# A helical minibinder against serine acetyltransferase

A cysteine, set in a strand between a valine and an isoleucine, marked the site examined here on bacterial serine acetyltransferase, an enzyme of cysteine biosynthesis. It was the only cysteine in the target sequence, and most of the site around it was made of loops.

Target sequence: MWGLNRTKRHIQLPRTTKVGYGLYIGHGGPIVVNKTAIIGNNVNLSQFTTIGTNDGQAAIIGDNTYIAPNVCIVENVKIGNNVTIGAGSVVTKDIPDNATAVGNYARVINYNNPGKYINNKWIV

The binder was a helical miniprotein of 66 residues, whose starting form could not be placed on the target with confidence.

Starting design: QESLEELALRLSRREEGLSEDDIARMRRYVSPDMAQQMAIHVDVFRQFGGMSRENARQFAEAILNQ

Co-folded model of the target and the binder:
Amino acid sequence: MWGLNRTKRHIQLPRTTKVGYGLYIGHGGPIVVNKTAIIGNNVNLSQFTTIGTNDGQAAIIGDNTYIAPNVCIVENVKIGNNVTIGAGSVVTKDIPDNATAVGNYARVINYNNPGKYINNKWIV
Amino acid sequence: QESLEELALRLSRREEGLSEDDIARMRRYVSPDMAQQMAIHVDVFRQFGGMSRENARQFAEAILNQ
């Protein structure tokens, strides 16, 4: 239960946003998540990450996905399970399961380490 | 007087990319490091159709409460 909104206003994650179990939010820096985003289990959101939309539906993010610092997800995209998104990336297109994606604009660079930075190794 | 929310919204919706003068306006509200980070995010959203008013509000709230 995300009950600290009154004391951690630098984290903008509306209570109506659909979020699975095990969400981890890094310390420091702003995080902005649009209310329409759908976030799976065991996702890690790092500081200076924005999941937004101009109008309509924000991104759908799968399970066990690591989002590094300073990432912008700006479109109605589907980010798969076990994905790693590298720091400073701008995500404008779908990212398949098990991918590592980096860059502005983000591109898949390999599938070598699915779920690498997620501490929970169990499937929940 | 223009709020940080209004500034973010306005800059995210114009045709031109953000300039040093735009970053200087942001520094009226926040530290130089935070203004630089804000500018990066605002400019990304500008390239993809701008921020919604809700996105700009969330963004300004997050930044001002750093």

Nothing here was measured; every structure and every outcome was a computed prediction. Each mutant carried one replacement made in the running best and was compared with that design.

## 1. E61→W

The binder's E61, a helix 4 glutamate with no reliably assigned partner, became tryptophan. The replacement was predicted to impair binding. The mutant had no dependable pose either, so contacts could not show whether the lost charge or the added bulk mattered.

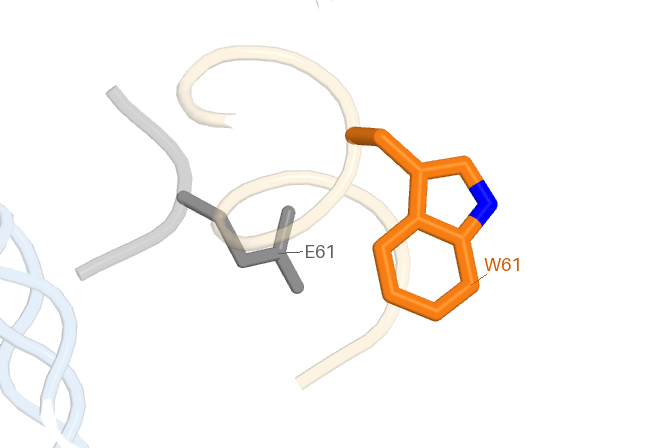
E61→W with the old binder laid onto the new pose, the old side chain gray and the new one orange; target residues, blue in close-ups, are too distant to be drawn here. The close-ups each come from a single predicted structure, whose polar contacts are dashed; the description keeps to bonds found in a majority of the models.

## 2. A62→H

Histidine put an imidazole ring in place of the methyl group of A62, in the binder's helix 4, where contacts were unknown. Predicted binding was weaker. The placement stayed uncertain, and a preference for a small side chain could only be conjectured.

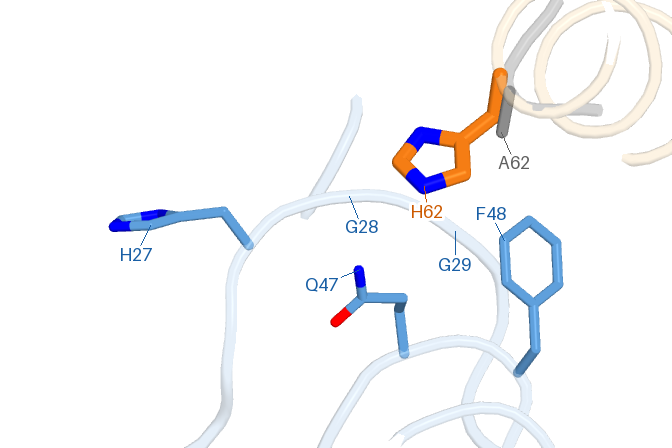
A62→H with the old binder laid onto the new pose, beside target residues H27, G28, G29, Q47 and F48.

## 3. F59→I

F59, also in the binder's helix 4 and without established contacts, was exchanged for isoleucine. The modelled interaction got weaker, and no trustworthy pose emerged. Since both side chains are hydrophobic, the size or flat shape of the ring may have mattered.

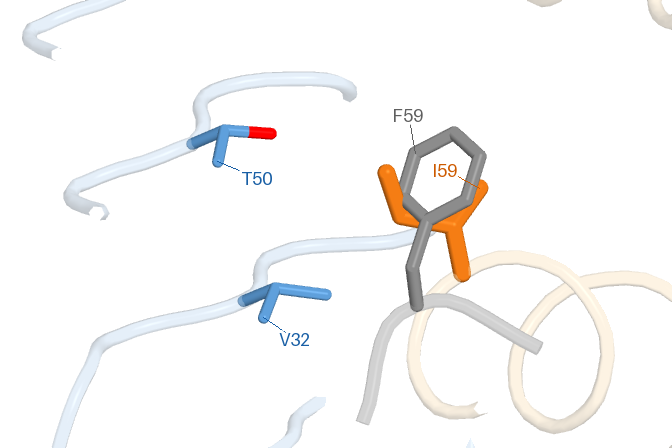
F59→I with target residues V32 and T50.

## 4. F45→H

In the binder's helix 3, F45, whose partners were unresolved, became histidine. This was predicted to be deleterious. Histidine kept a ring but made it smaller and more polar, a possible cost that the still uncertain complex could not confirm.

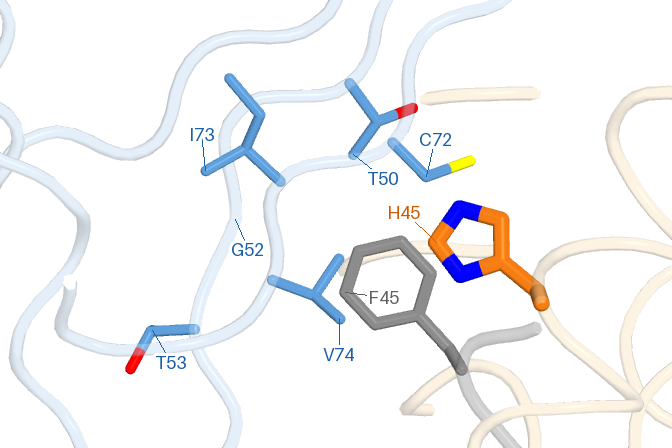
F45→H among target residues T50, G52, T53, C72, I73 and V74.

## 5. I63→K

Lysine replaced I63, a nonpolar residue of the binder's helix 4 with no secure position against the target. Binding was predicted to be weaker, and the mutant's contacts were equally unclear. A flexible, charged side chain may have disturbed hydrophobic packing, either within the binder or at the interface.

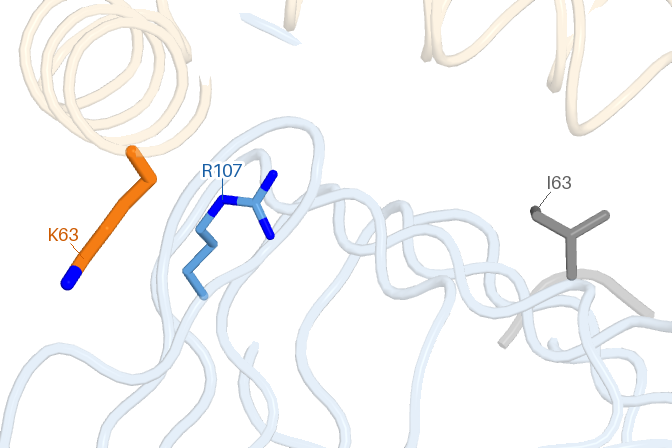
I63→K with the old binder laid onto the new pose, near target residue R107.

## 6. H41→L

The binder's H41, in helix 3, had no definable contacts when it was changed to leucine. The change was predicted to impair binding. Leucine cannot make the hydrogen bonds of an imidazole, but no reliable pose tied the outcome to that difference.

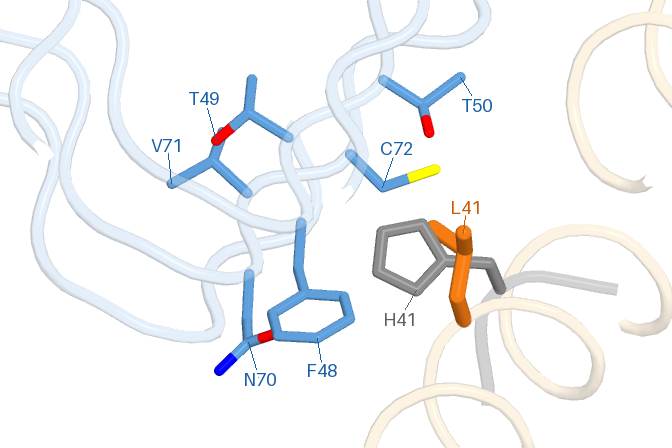
H41→L with target residues F48, T49, T50, N70, V71 and C72.

## 7. I63→A

The binder's I63, its partners still unknown, was trimmed to alanine. The modelled interaction weakened, and the binding geometry remained unsettled. Alanine added no charge, so the loss of isoleucine's branched hydrocarbon was the simplest inference covering both this mutant and the lysine one.

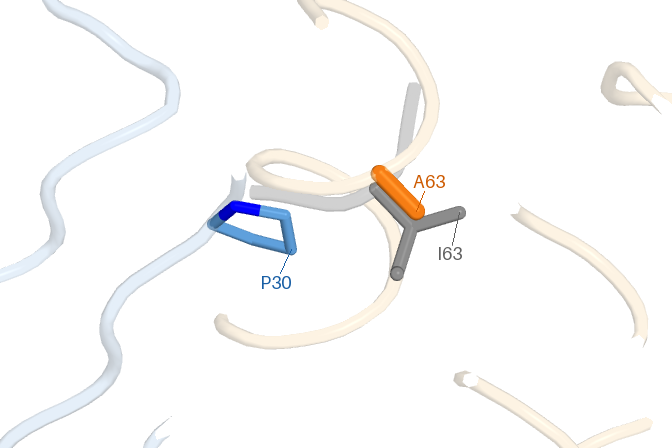
I63→A beside target residue P30.

## 8. Q58→L

Leucine took the place of Q58, a glutamine in the binder's helix 4 whose contacts could not be read. Predicted binding became weaker. The missing amide may have been useful for hydrogen bonding, although the mutant was placed too uncertainly to show it.

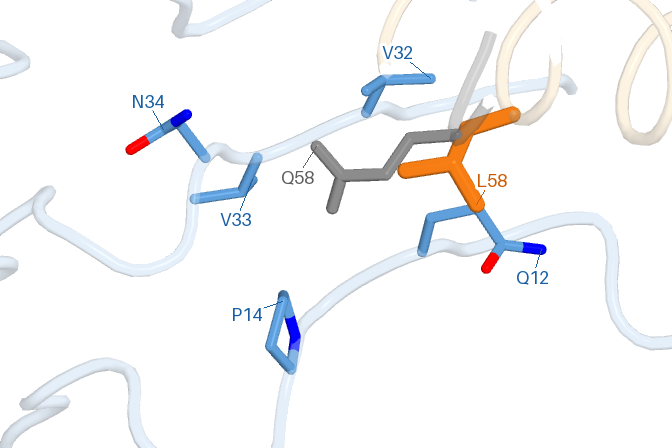
Q58→L with target residues Q12, P14, V32, V33 and N34.

## 9. Q66→H

The binder's C-terminal Q66, a loop residue with no assigned partner, became histidine. The replacement was predicted to be roughly neutral and was not kept. The pose stayed doubtful; a flexible chain end may simply have tolerated one polar side chain as well as another.

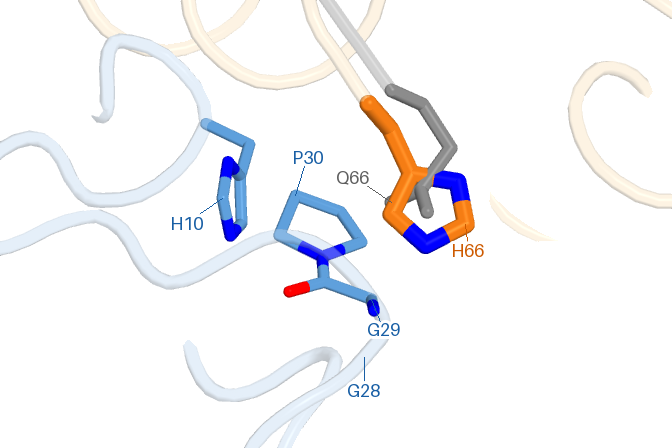
Q66→H near target residues H10, G28, G29 and P30.

## 10. F48→N

The binder's F48, in the loop after helix 3 and without known contacts, was replaced by asparagine. This exchange was predicted to be deleterious. No credible pose explained it, though trading a broad aromatic ring for a small amide plausibly removed useful nonpolar surface.

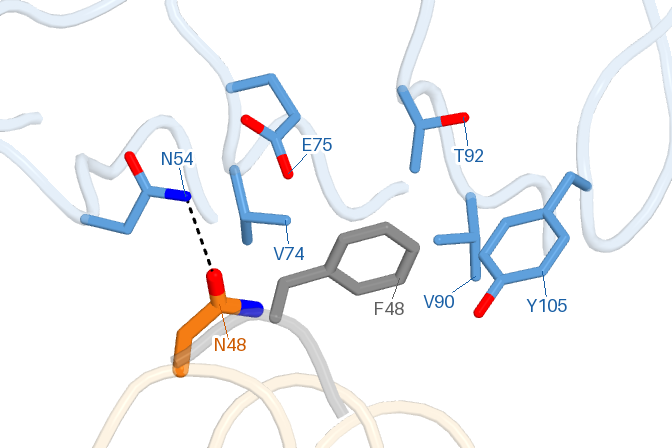
Binder F48→N with target residues N54, V74, E75, V90, T92 and Y105.

## 11. Q47→L

Q47, at the end of the binder's helix 3, likewise had undetermined partners and was changed to leucine. The modelled interaction got weaker. A polar tip had given way to hydrocarbon, but with the placement unresolved, no particular contact accounted for the result.

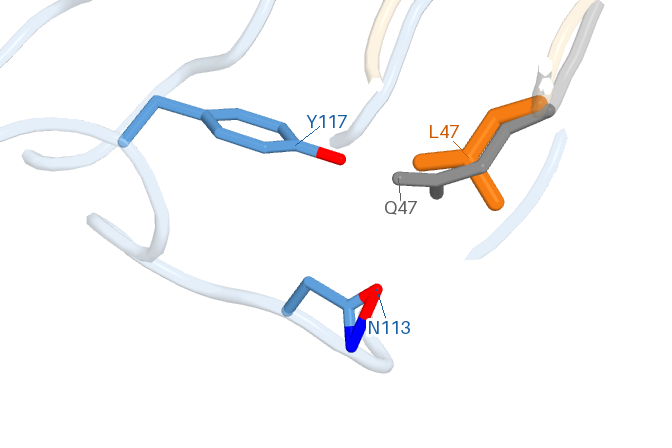
Binder Q47→L with the old binder laid onto the new pose, beside target residues N113 and Y117.

## 12. F48→V

Valine was substituted for the binder's F48, whose contacts remained undefined. Predicted binding was weaker, again without a dependable pose. As polar asparagine and nonpolar valine both fell short, the position seemed to need the reach or aromatic face of phenylalanine.

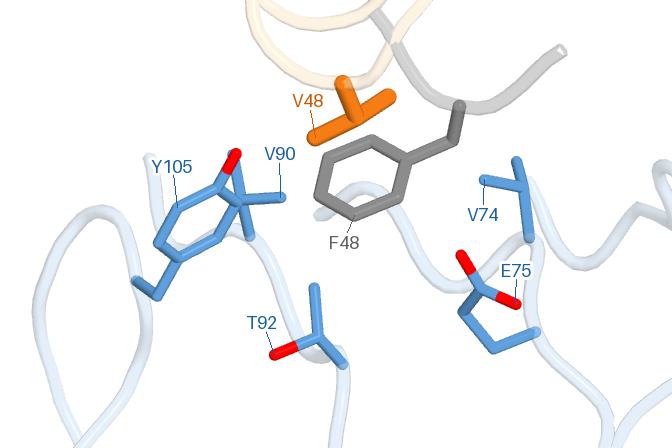
Binder F48→V with target residues V74, E75, V90, T92 and Y105.

## 13. N55→T

The binder's N55, a helix 4 asparagine with no established partner, became threonine. The replacement was predicted to improve binding greatly, and this mutant succeeded the starting design as the running best.

The binder now had a well-defined pose, in which its T55 hydrogen-bonded to the target's N34 and to the backbone of the target's T53. Threonine holds its polar group closer to the main chain than asparagine does and has fewer ways to rotate. That compact geometry probably suited the target's loops and helped fix helix 4 against them.

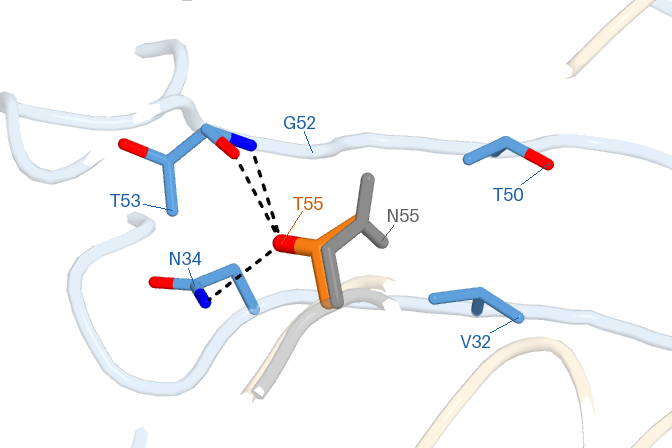
N55→T among target residues V32, N34, T50, G52 and T53.

## 14. A62→T

In the running best, now carrying T55, the binder's A62 rested against the target's H10 and P30. It was changed to threonine. The modelled interaction became far weaker, and alanine was retained.

The mutant could no longer be placed reliably. Threonine branches close to the backbone and may have crowded a space suited to a methyl group; it also favors helices less than alanine does. A tight fit would agree with the earlier result for the larger histidine.

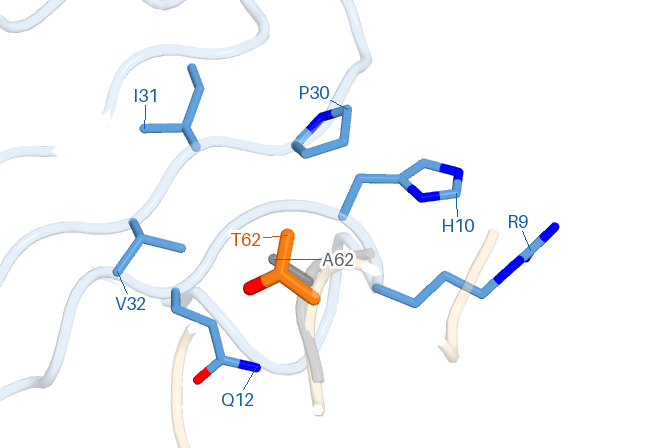
A62→T with target residues R9, H10, Q12, P30, I31 and V32.

## 15. I63→A

The binder's I63, which lay against the target's P30, was shortened to alanine, this time in the presence of T55. The replacement was predicted to impair binding and was discarded.

A63 only grazed P30. A proline ring offers a nonpolar surface that isoleucine could reach and a methyl group scarcely could. Lost hydrophobic packing was thus a likely cause, consistent with the earlier alanine and lysine mutants.

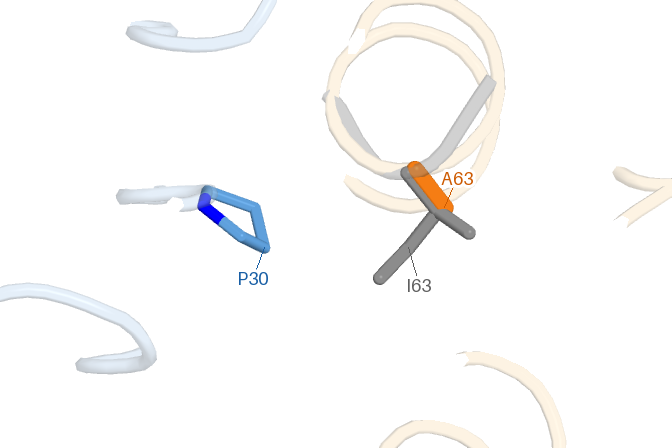
I63→A next to target residue P30.

## 16. V44→A

The binder's V44, which lay in helix 3 against the target's C72 and V90, was shortened to alanine. Predicted binding was far stronger, and the mutant, carrying both A44 and T55, became the running best.

A44 still touched V90 but no longer reached C72, and contacts shifted elsewhere. The binder's Q37 came to rest on the target's N70. Its H41 gained packing against the target's T50 while giving up a hydrogen bond to the backbone of the target's F48. The binder's S52 stopped packing against the target's T53 and D55, and its backbone formed a hydrogen bond to the target's N54.

Valine may have propped helix 3 slightly off the surface, so that a smaller side chain let its neighbors settle. Alanine's greater helix propensity could also have contributed.

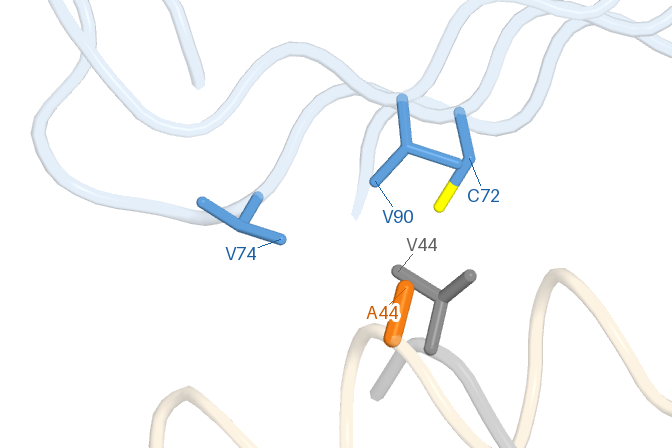
V44→A with target residues C72, V74 and V90.

## 17. G49→N

The binder's G49, in the loop between helices 3 and 4, made a backbone hydrogen bond to the target's N54. Asparagine was put in its place. The replacement was predicted to be strongly deleterious, leaving the running best unchanged.

The mutant lacked a reliable pose, so its contacts gave no explanation. Glycine permits turns and close approaches that are difficult for other residues, and an added side chain may have distorted the loop or obstructed its approach to N54.

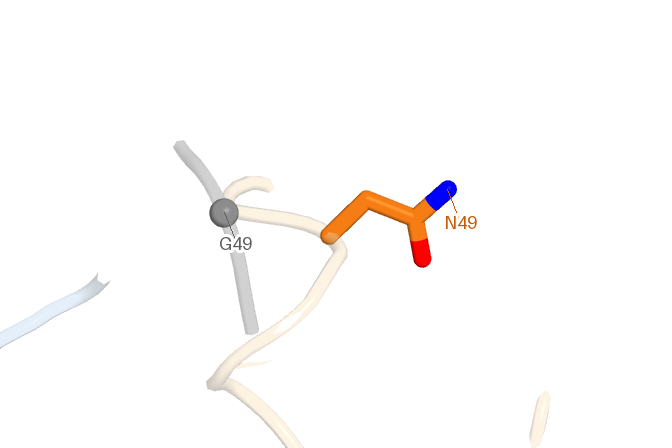
G49→N, with no target residue near enough to be drawn.

## The resulting design

The overall best was the mutant carrying V44→A/N55→T. Its predicted binding was far stronger than that of the starting design, and its interface was modelled with confidence.

Final design: QESLEELALRLSRREEGLSEDDIARMRRYVSPDMAQQMAIHVDAFRQFGGMSRETARQFAEAILNQ

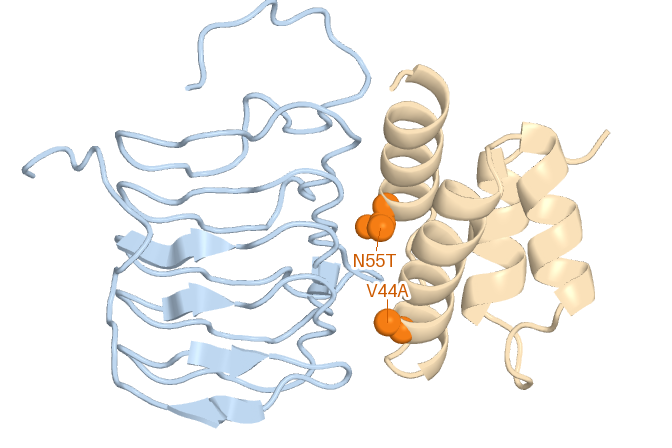
The whole final complex, with the target pale blue, the binder pale orange and the side chains changed by V44→A/N55→T as orange spheres.

## What the target favored

The predictions favored a binder that laid helices 3 and 4, with their connecting loop, across the site. The clearest preferences were for threonine at binder position 55, which bonded to the target's N34 and T53 backbone and touched G52, and for alanine at position 44, against the target's V90.

Larger residues were preferred around that alanine. In the final model, the binder's F45 covered the target's T50, G52, C72 and V74, while the binder's F48 met the target's V74, T92 and Y105. Polar side chains supplied hydrogen bonds from binder to target: H41 to T50, Q47 to Y105, and Q58 to the backbone of V33. These contacts suggested why phenylalanine was preferred at 45 and 48 and why leucine fared poorly at 41, 47 and 58, although those mutants were all compared before a dependable pose existed.

Toward the binder's C terminus, the predictions favored a small A62 and a larger, hydrophobic I63 at the target's P30. The binder's E61 formed a salt bridge with the target's R9, as did its untested E54 with the target's K35.

For the binder, the predictions argued against enlarging G49 or A62, shrinking or charging I63, replacing E61 with tryptophan, giving up the phenyl rings at 45, 48 or 59, and exchanging hydrogen-bonding residues for leucine. They favored small side chains at close approaches, aromatic rings over nonpolar patches, and polar groups where the target offered a partner.